How can a binder grip a surface that mixes oily side chains with charged ones? This site on dihydroneopterin aldolase from Nocardioides sets aromatic rings and prolines among acidic residues and arginines. A partner has to cover the nonpolar patches while giving any polar group it buries something to pair with.

The target sequence: MSDELTIAGIEAFGHHGVFDFERREGQVFIIDLTLGLDTAPAAASDDLRDTVDYGSLVAKVKTAVETDPVDLIERLADRLANVALGDDRVEWARVTVHKPDAPIDATFRDVALTITRNKRTDS

The starting nanobody: QVQLVESGGGLVQAGGSLRLSCAASGFTFTNNPKHWYRQAPGKEREWVAAIGREERYTHYADSVKGRFTISRDNAKNTVYLQMNSLKPEDTAVYYCNVRIFLSLGSVESYWGQGTQVTVSS

This is the structural model for those sequences.
């Protein structure tokens, strides 16, 4: 599949991290999603039921960042990829998790992890 | 040496406004998030608001959302808390806080002496 849907810059405050203050106070996470899908059915039908409901997906991503804290952004990214792959039309998902307020003693712009996950087939 | 000095507290009627300031020195101001906490008499200190390394990243405790705004002026090394629509429940000593992250994952937490806010009604 060559078609891609990108949703960039989803901002959510989450409590992920290993430090007690991260769990108590939270910090911003910024999520970029790129979804691999086939857009031909939706283009032919002009019917919302034939495409990914990206409004609902953004809401699910925000909730997944806002709840159930984890220690590592690797685990958060994997959770978010699974959220994106929950829609049957999505063949693969690329997720970037940005943690710009990561607790590092340096001047830096960002910390970001990008992962790609393919839909498993059960056939 | 790290110093944080809060100011701007006082007595105000319910529904009123105050702006708190926290002047900071002794560290690179832009390298870390800044926080406001408060402590009411007989209660534990509670987190109120945060501003990230980028000042647009702000977030708030539910009890103050929509009423309080955290901001900063990097040129003056100062953090602000604009408090509007004040309620008697907001009566507390307000503290600013910064964490300085040292190598190897250690962290030091620094607090000011606090500024008293009293909301009468």
């Amino acid at each position: 599949m060559s078609d891609e849907l990108t949703i960039a810059g989803i901002e959510a405050f989450g409590h992920h991290g290993v430090f007690d203050f991260e769990r108590r106070e939270g910090q911003v996470f910024i999520i970029d999603l790129t979804l691999g899908l086939d857009t031909a059915p939706a283009a032919a039908s002009d019917d919302l039921r034939d495409t990914v409901d990206y409004g609902s997906l953004v809401a699910k991503v925000k909730t997944a960042v806002e709840t159930d804290p984890v220690d590592l952004i690797e685990r958060l990214a994997d959770r978010l990829a699974n959220v994106a792959l929950g829609d049957d039309r999505v063949e693969w998902a690329r997720v970037t998790v940005h943690k710009p307020d990561a607790p590092i003693d340096a001047t830096f712009r960002d910390v970001a992890l990008t992962i790609t996950r393919n839909k498993r087939t059960d056939s | 040496q790290v110093q944080l000095v809060e100011s701007g507290g006082g007595l105000v009627q319910a529904g009123g406004s105050l702006r708190l300031s926290c002047a900071a020195s002794g560290f690179t101001f832009t390298n870390n998030p800044k926080h406001w906490y408060r402590q009411a008499p007989g209660k534990e200190r509670e987190w109120v608001a945060a501003i990230g390394r980028e000042e647009r990243y702000t977030h708030y405790a539910d009890s103050v959302k929509g009423r309080f705004t955290i901001s900063r002026d990097n040129a003056k090394n100062t953090v602000y808390l604009q408090m509007n629509s004040l309620k008697p429940e907001d009566t507390a000593v307000y503290y600013c806080n910064v964490r300085i992250f040292l190598s190897l994952g250690s962290v030091e937490s620094y607090w000011g002496q606090g500024t008293q806010v009293t909301v009468s009604s």

Each chain is numbered sequentially, without antibody-specific numbering. The structures are computed, as is every judgment that binding rises, falls or holds; nothing is measured. Each design is built on the baseline, the best so far, and compared with it. All replacements are in the binder.

## Design 1

Q: What does R53→N + F101→L, in CDR2 and CDR3, do?

A: Predicted affinity is far lower. R53 hydrogen-bonds to the target's backbone at P100 and F108, while F101 lies against target F21, P103 and D105. Asparagine may be too short for those bonds, but no reliable binding arrangement emerges, and either replacement could be responsible.

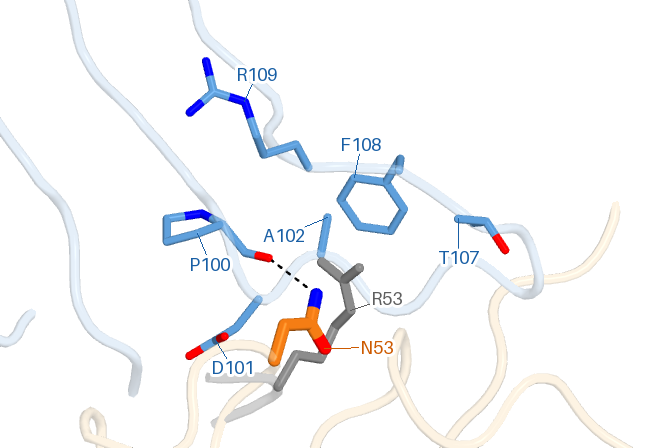
R53→N near target P100, D101 and F108, with the old side chain gray, the new one orange and target residues blue. Dashes in these pictures mark polar contacts in a single prediction; the description keeps to bonds found in a majority of the models.

## Design 2

Q: How does T58→D + H59→N fare in CDR2?

A: It is predicted to bind far more weakly. T58 has no lasting target contact, but H59 rests on target F13 and hydrogen-bonds to the backbone of E25. Losing that ring or adding acid near an acidic surface might hurt; the complex is too uncertain to tell.

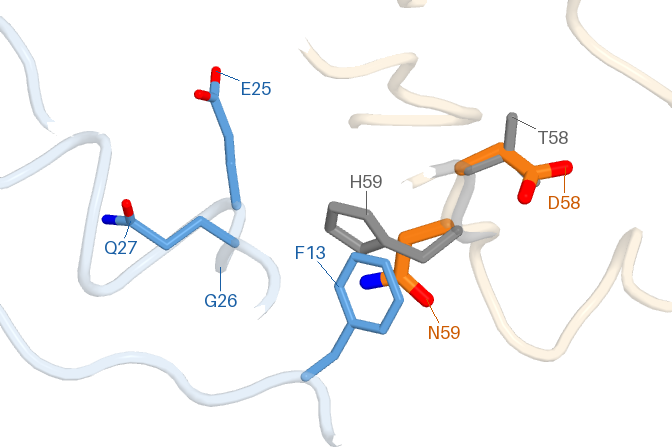
T58→D + H59→N, overlaid on the baseline's pose, near target F13 and E25.

## Design 3

Q: What if two arginines go, with R53→L + R99→E?

A: Predicted affinity drops steeply, and the binder has no dependable placement. Leucine cannot make R53's side-chain hydrogen bonds. In CDR3, R99 forms a salt bridge with target E25, which glutamate would presumably repel.

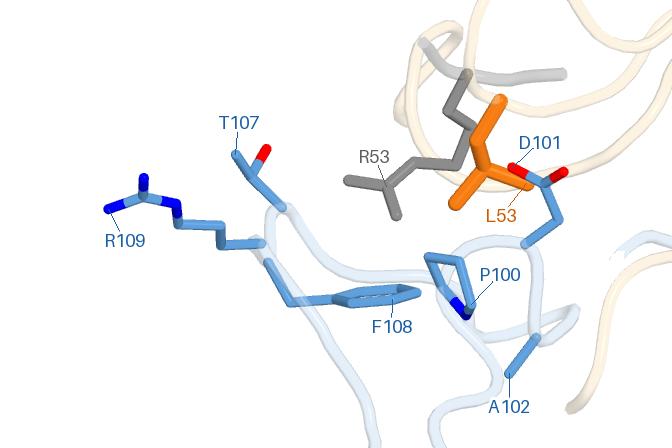
R53→L beside target P100, D101 and F108.

## Design 4

Q: And two histidines, with H35→R + H59→Q?

A: Predicted affinity is much lower. H35, in CDR1, touches and hydrogen-bonds to target E25. Arginine offers a complementary charge but may be too long, and glutamine lacks H59's ring for target F13. Without a trustworthy model, both explanations are guesses.

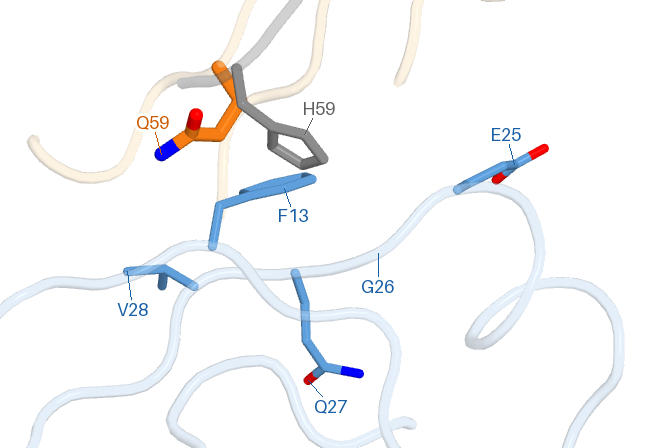
H59→Q beside target F13 and E25.

## Design 5

Q: What follows from T58→S + F101→W?

A: Predicted affinity is lower. Serine removes just a methyl group away from steady target contact, while tryptophan enlarges the ring against target F21 and P103. Crowding is plausible, though the new geometry is unresolved.

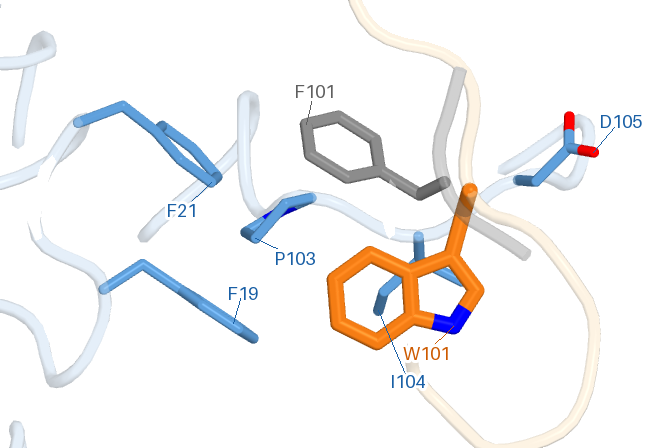
F101→W near target F21, P103 and D105.

## Design 6

Q: How about H35→R + T58→V?

A: Modelled binding weakens, with no convincing pose. Both designs containing R35 lose ground, hinting that histidine suits target E25 better, although neither tests that replacement alone.

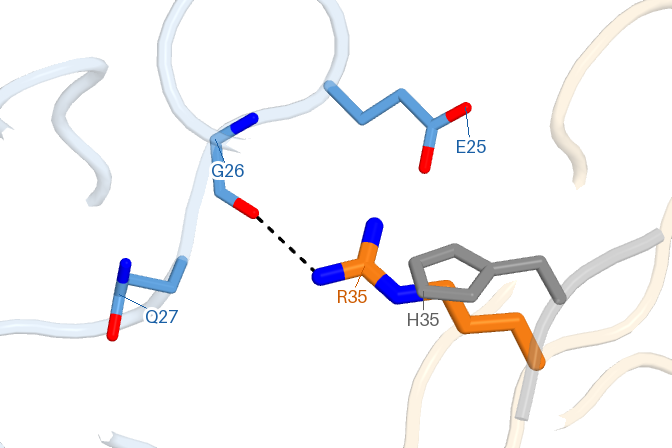
H35→R beside target E25.

## Design 7

Q: What does R56→H do by itself in CDR2?

A: It lowers predicted affinity. The salt bridge from R56 to target E11 becomes a hydrogen bond. Histidine is usually uncharged, so the loss suggests that this glutamate prefers a positive partner.

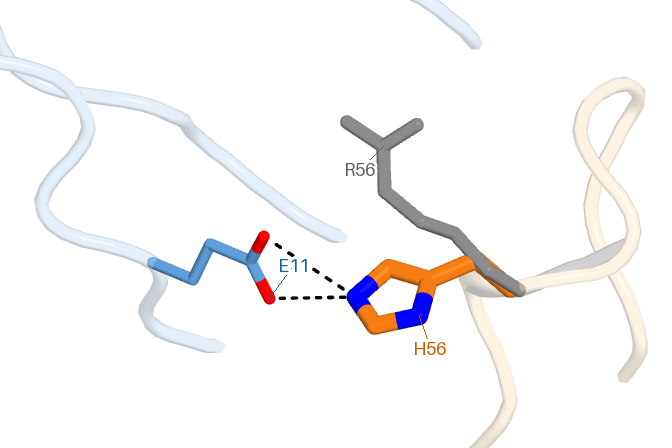
R56→H beside target E11.

## Design 8

Q: What happens with R56→E + F101→L?

A: Predicted affinity falls. E56 loses contact with target E11, as expected for like charges, and L101 only grazes target P103 and I104. The binder shifts, gaining contacts with target A106 and F19 but losing H59's hydrogen bond to the target backbone.

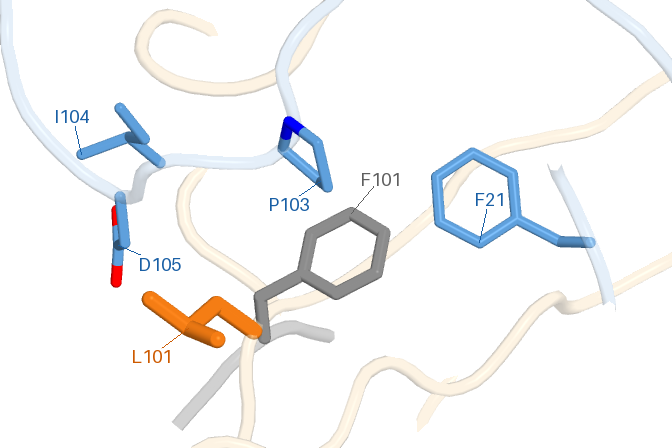
F101→L near target F21, P103 and I104.

## Design 9

Q: What comes of S106→G + V107→Y in CDR3?

A: Predicted affinity is higher, and this becomes the baseline. V107 touches only target F21; tyrosine covers both F19 and F21 and hydrogen-bonds to D20. A ring with a polar tip seems well matched to this mixed patch. Position 106 makes no steady contact either way, though glycine could help by reshaping the loop.

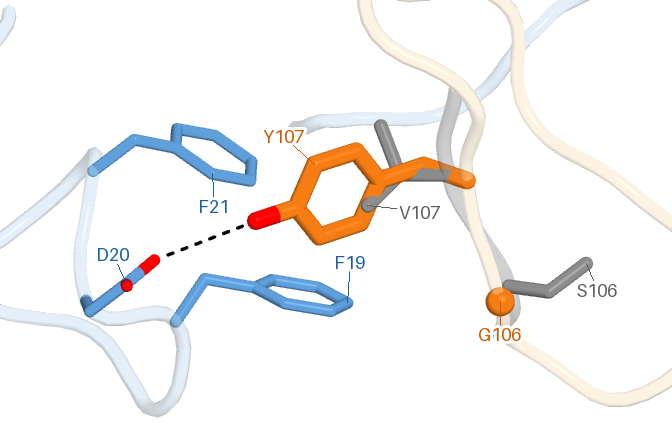
S106→G + V107→Y beside target F19, D20 and F21.

## Design 10

Q: What is the effect of R99→Q alone?

A: Predicted affinity is about the same, so R99 stays. Glutamine still lies against target F21 and trades the E25 salt bridge for a hydrogen bond. It also removes a positive charge near target R24, which may offset the lost attraction.

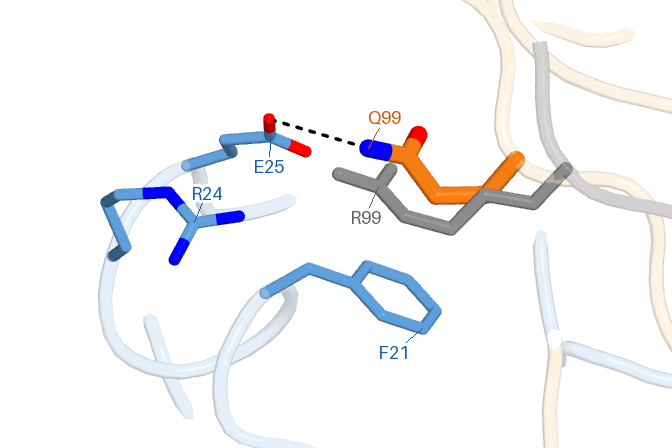
R99→Q among target F21, R24 and E25.

## Design 11

Q: How does CDR3 respond to I100→H + Y107→Q?

A: With far lower predicted affinity. I100 only brushes target D105, whereas Y107 engages F19, D20 and F21. Losing the tyrosine ring is the likelier cause, but no credible complex forms to check this.

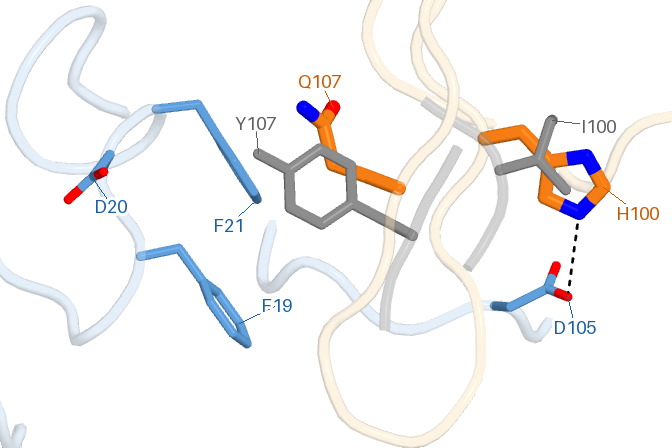
I100→H + Y107→Q near target F19, D20, F21 and D105.

## Design 12

Q: What about P33→E + F101→N, in CDR1 and CDR3?

A: Binding is predicted to be much weaker, and the docking is uncertain. P33 sits against target D101, so glutamate would bring two acids together. Asparagine may also be too polar for target P103 and I104, which F101 covers.

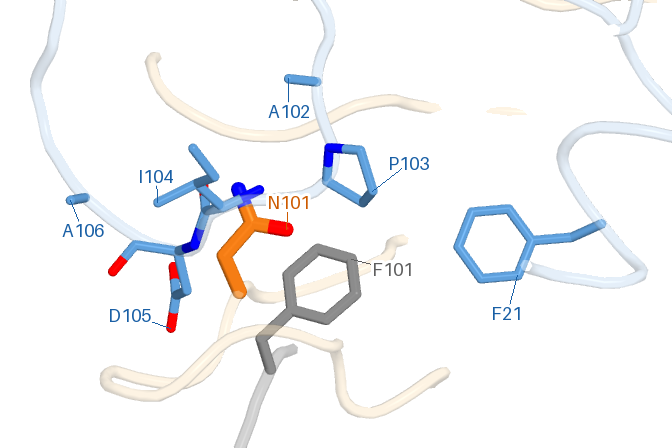
F101→N, overlaid on the baseline's pose, near target F21, P103 and I104.

## Design 13

Q: What does Y57→W do in CDR2?

A: This single replacement lowers predicted affinity sharply. Y57 nestles against target V28 and I30. Tryptophan's bulkier double ring may not fit there, though no reliable structure is available to show a clash.

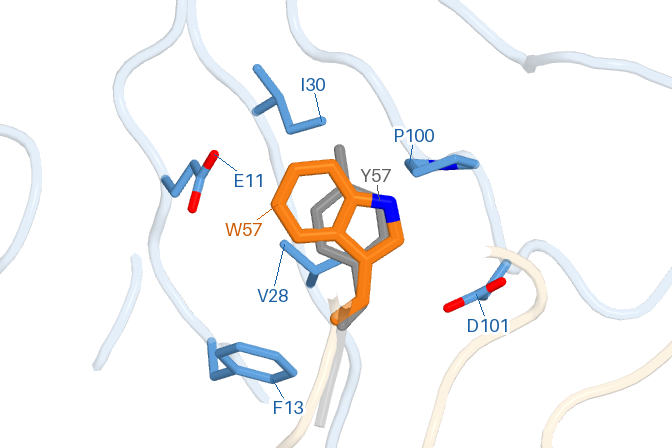
Y57→W beside target V28 and I30.

## Design 14

Q: Where does R99→H lead?

A: To higher predicted affinity and a new baseline. H99 keeps the contact with target F21, and both presses against and hydrogen-bonds to E25. Like glutamine, it probably relieves repulsion from target R24; the ring's added packing may explain why it gains where glutamine only ties.

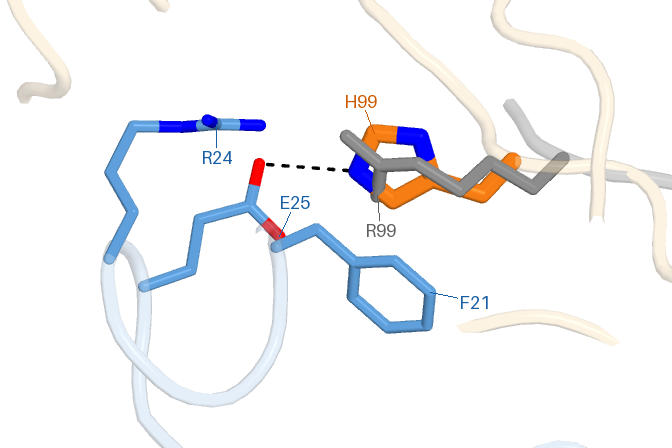
R99→H among target F21, R24 and E25.

## Design 15

Q: What results from N32→H + F101→P, in CDR1 and CDR3?

A: Predicted affinity rises, and both replacements carry forward. N32 has no steady contact, but H32 touches and hydrogen-bonds to target D105. Proline gives up target F21 and D105, keeps P103 and I104, and may stiffen the loop.

Elsewhere, R53 gains a salt bridge to target D101 and a hydrogen bond to R109's backbone, N31 meets target A106, and Y57 leaves target P100. Neither replacement can take sole credit.

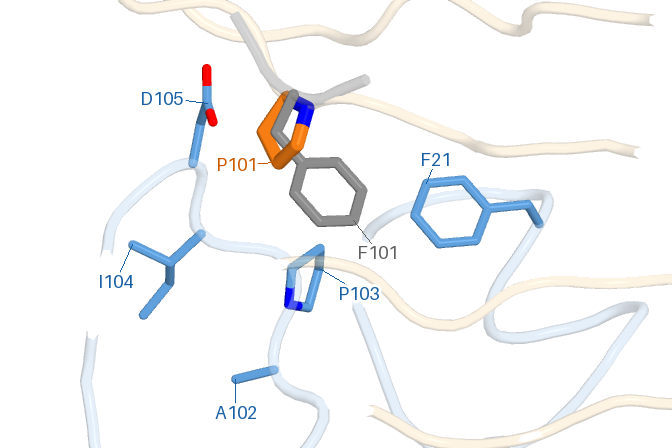
F101→P near target P103 and I104.

## Design 16

Q: What does S103→G + G105→I do in CDR3?

A: Predicted affinity is essentially unchanged, and the baseline stands. Neither original residue holds steady contact. G103 just skims target F19, and I105 skims V18 and F19, apparently too lightly to matter.

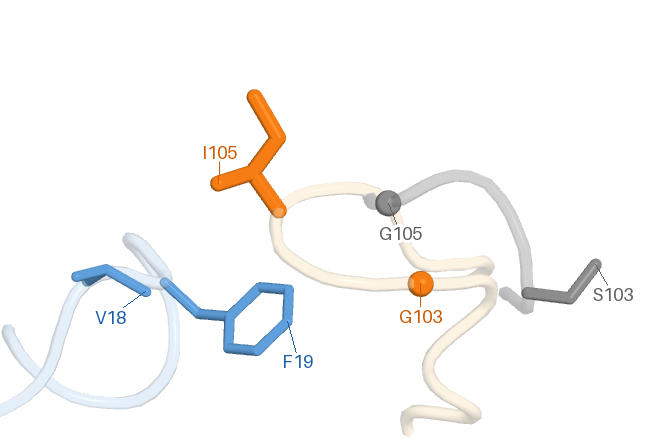
S103→G + G105→I near target V18 and F19.

## What the target wants

The best design is design 15, carrying N32→H + R99→H + F101→P + S106→G + V107→Y. Its modelled interface is confident, and its predicted affinity is far higher than at the start.

Its sequence: QVQLVESGGGLVQAGGSLRLSCAASGFTFTNHPKHWYRQAPGKEREWVAAIGREERYTHYADSVKGRFTISRDNAKNTVYLQMNSLKPEDTAVYYCNVHIPLSLGGYESYWGQGTQVTVSS

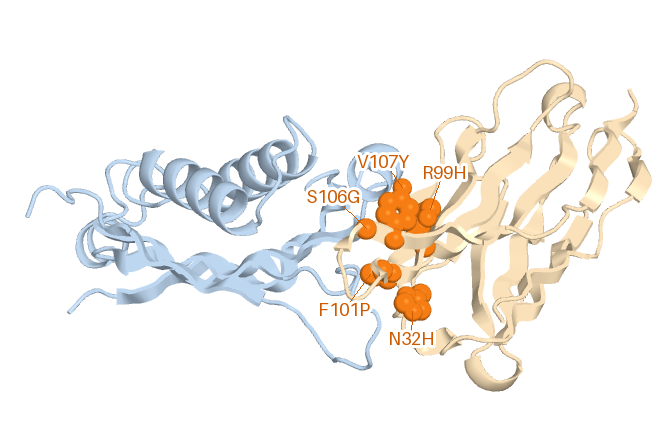
The final complex, with the target pale blue, the binder pale orange and side chains that differ from the start as orange spheres.

The predictions favor arginines at binder positions 53, for the target's backbone and D101, and 56, for E11. Around target E25, which lies next to R24, they favor hydrogen-bonding rings: H35, framework Y37 and H99. Binder H32, introduced together with P101, similarly serves target D105.

On the nonpolar patches, they favor Y107 over target F19 and F21, with its hydroxyl available for D20; Y57 on V28 and I30; H59 on F13; and compact P101 on P103 and I104.

Avoid tryptophan at 57 and the loss of positive charge at 56. Less certainly, since these come only in pairs, avoid new acids near the target's acids, arginine at 35, and shortening R53.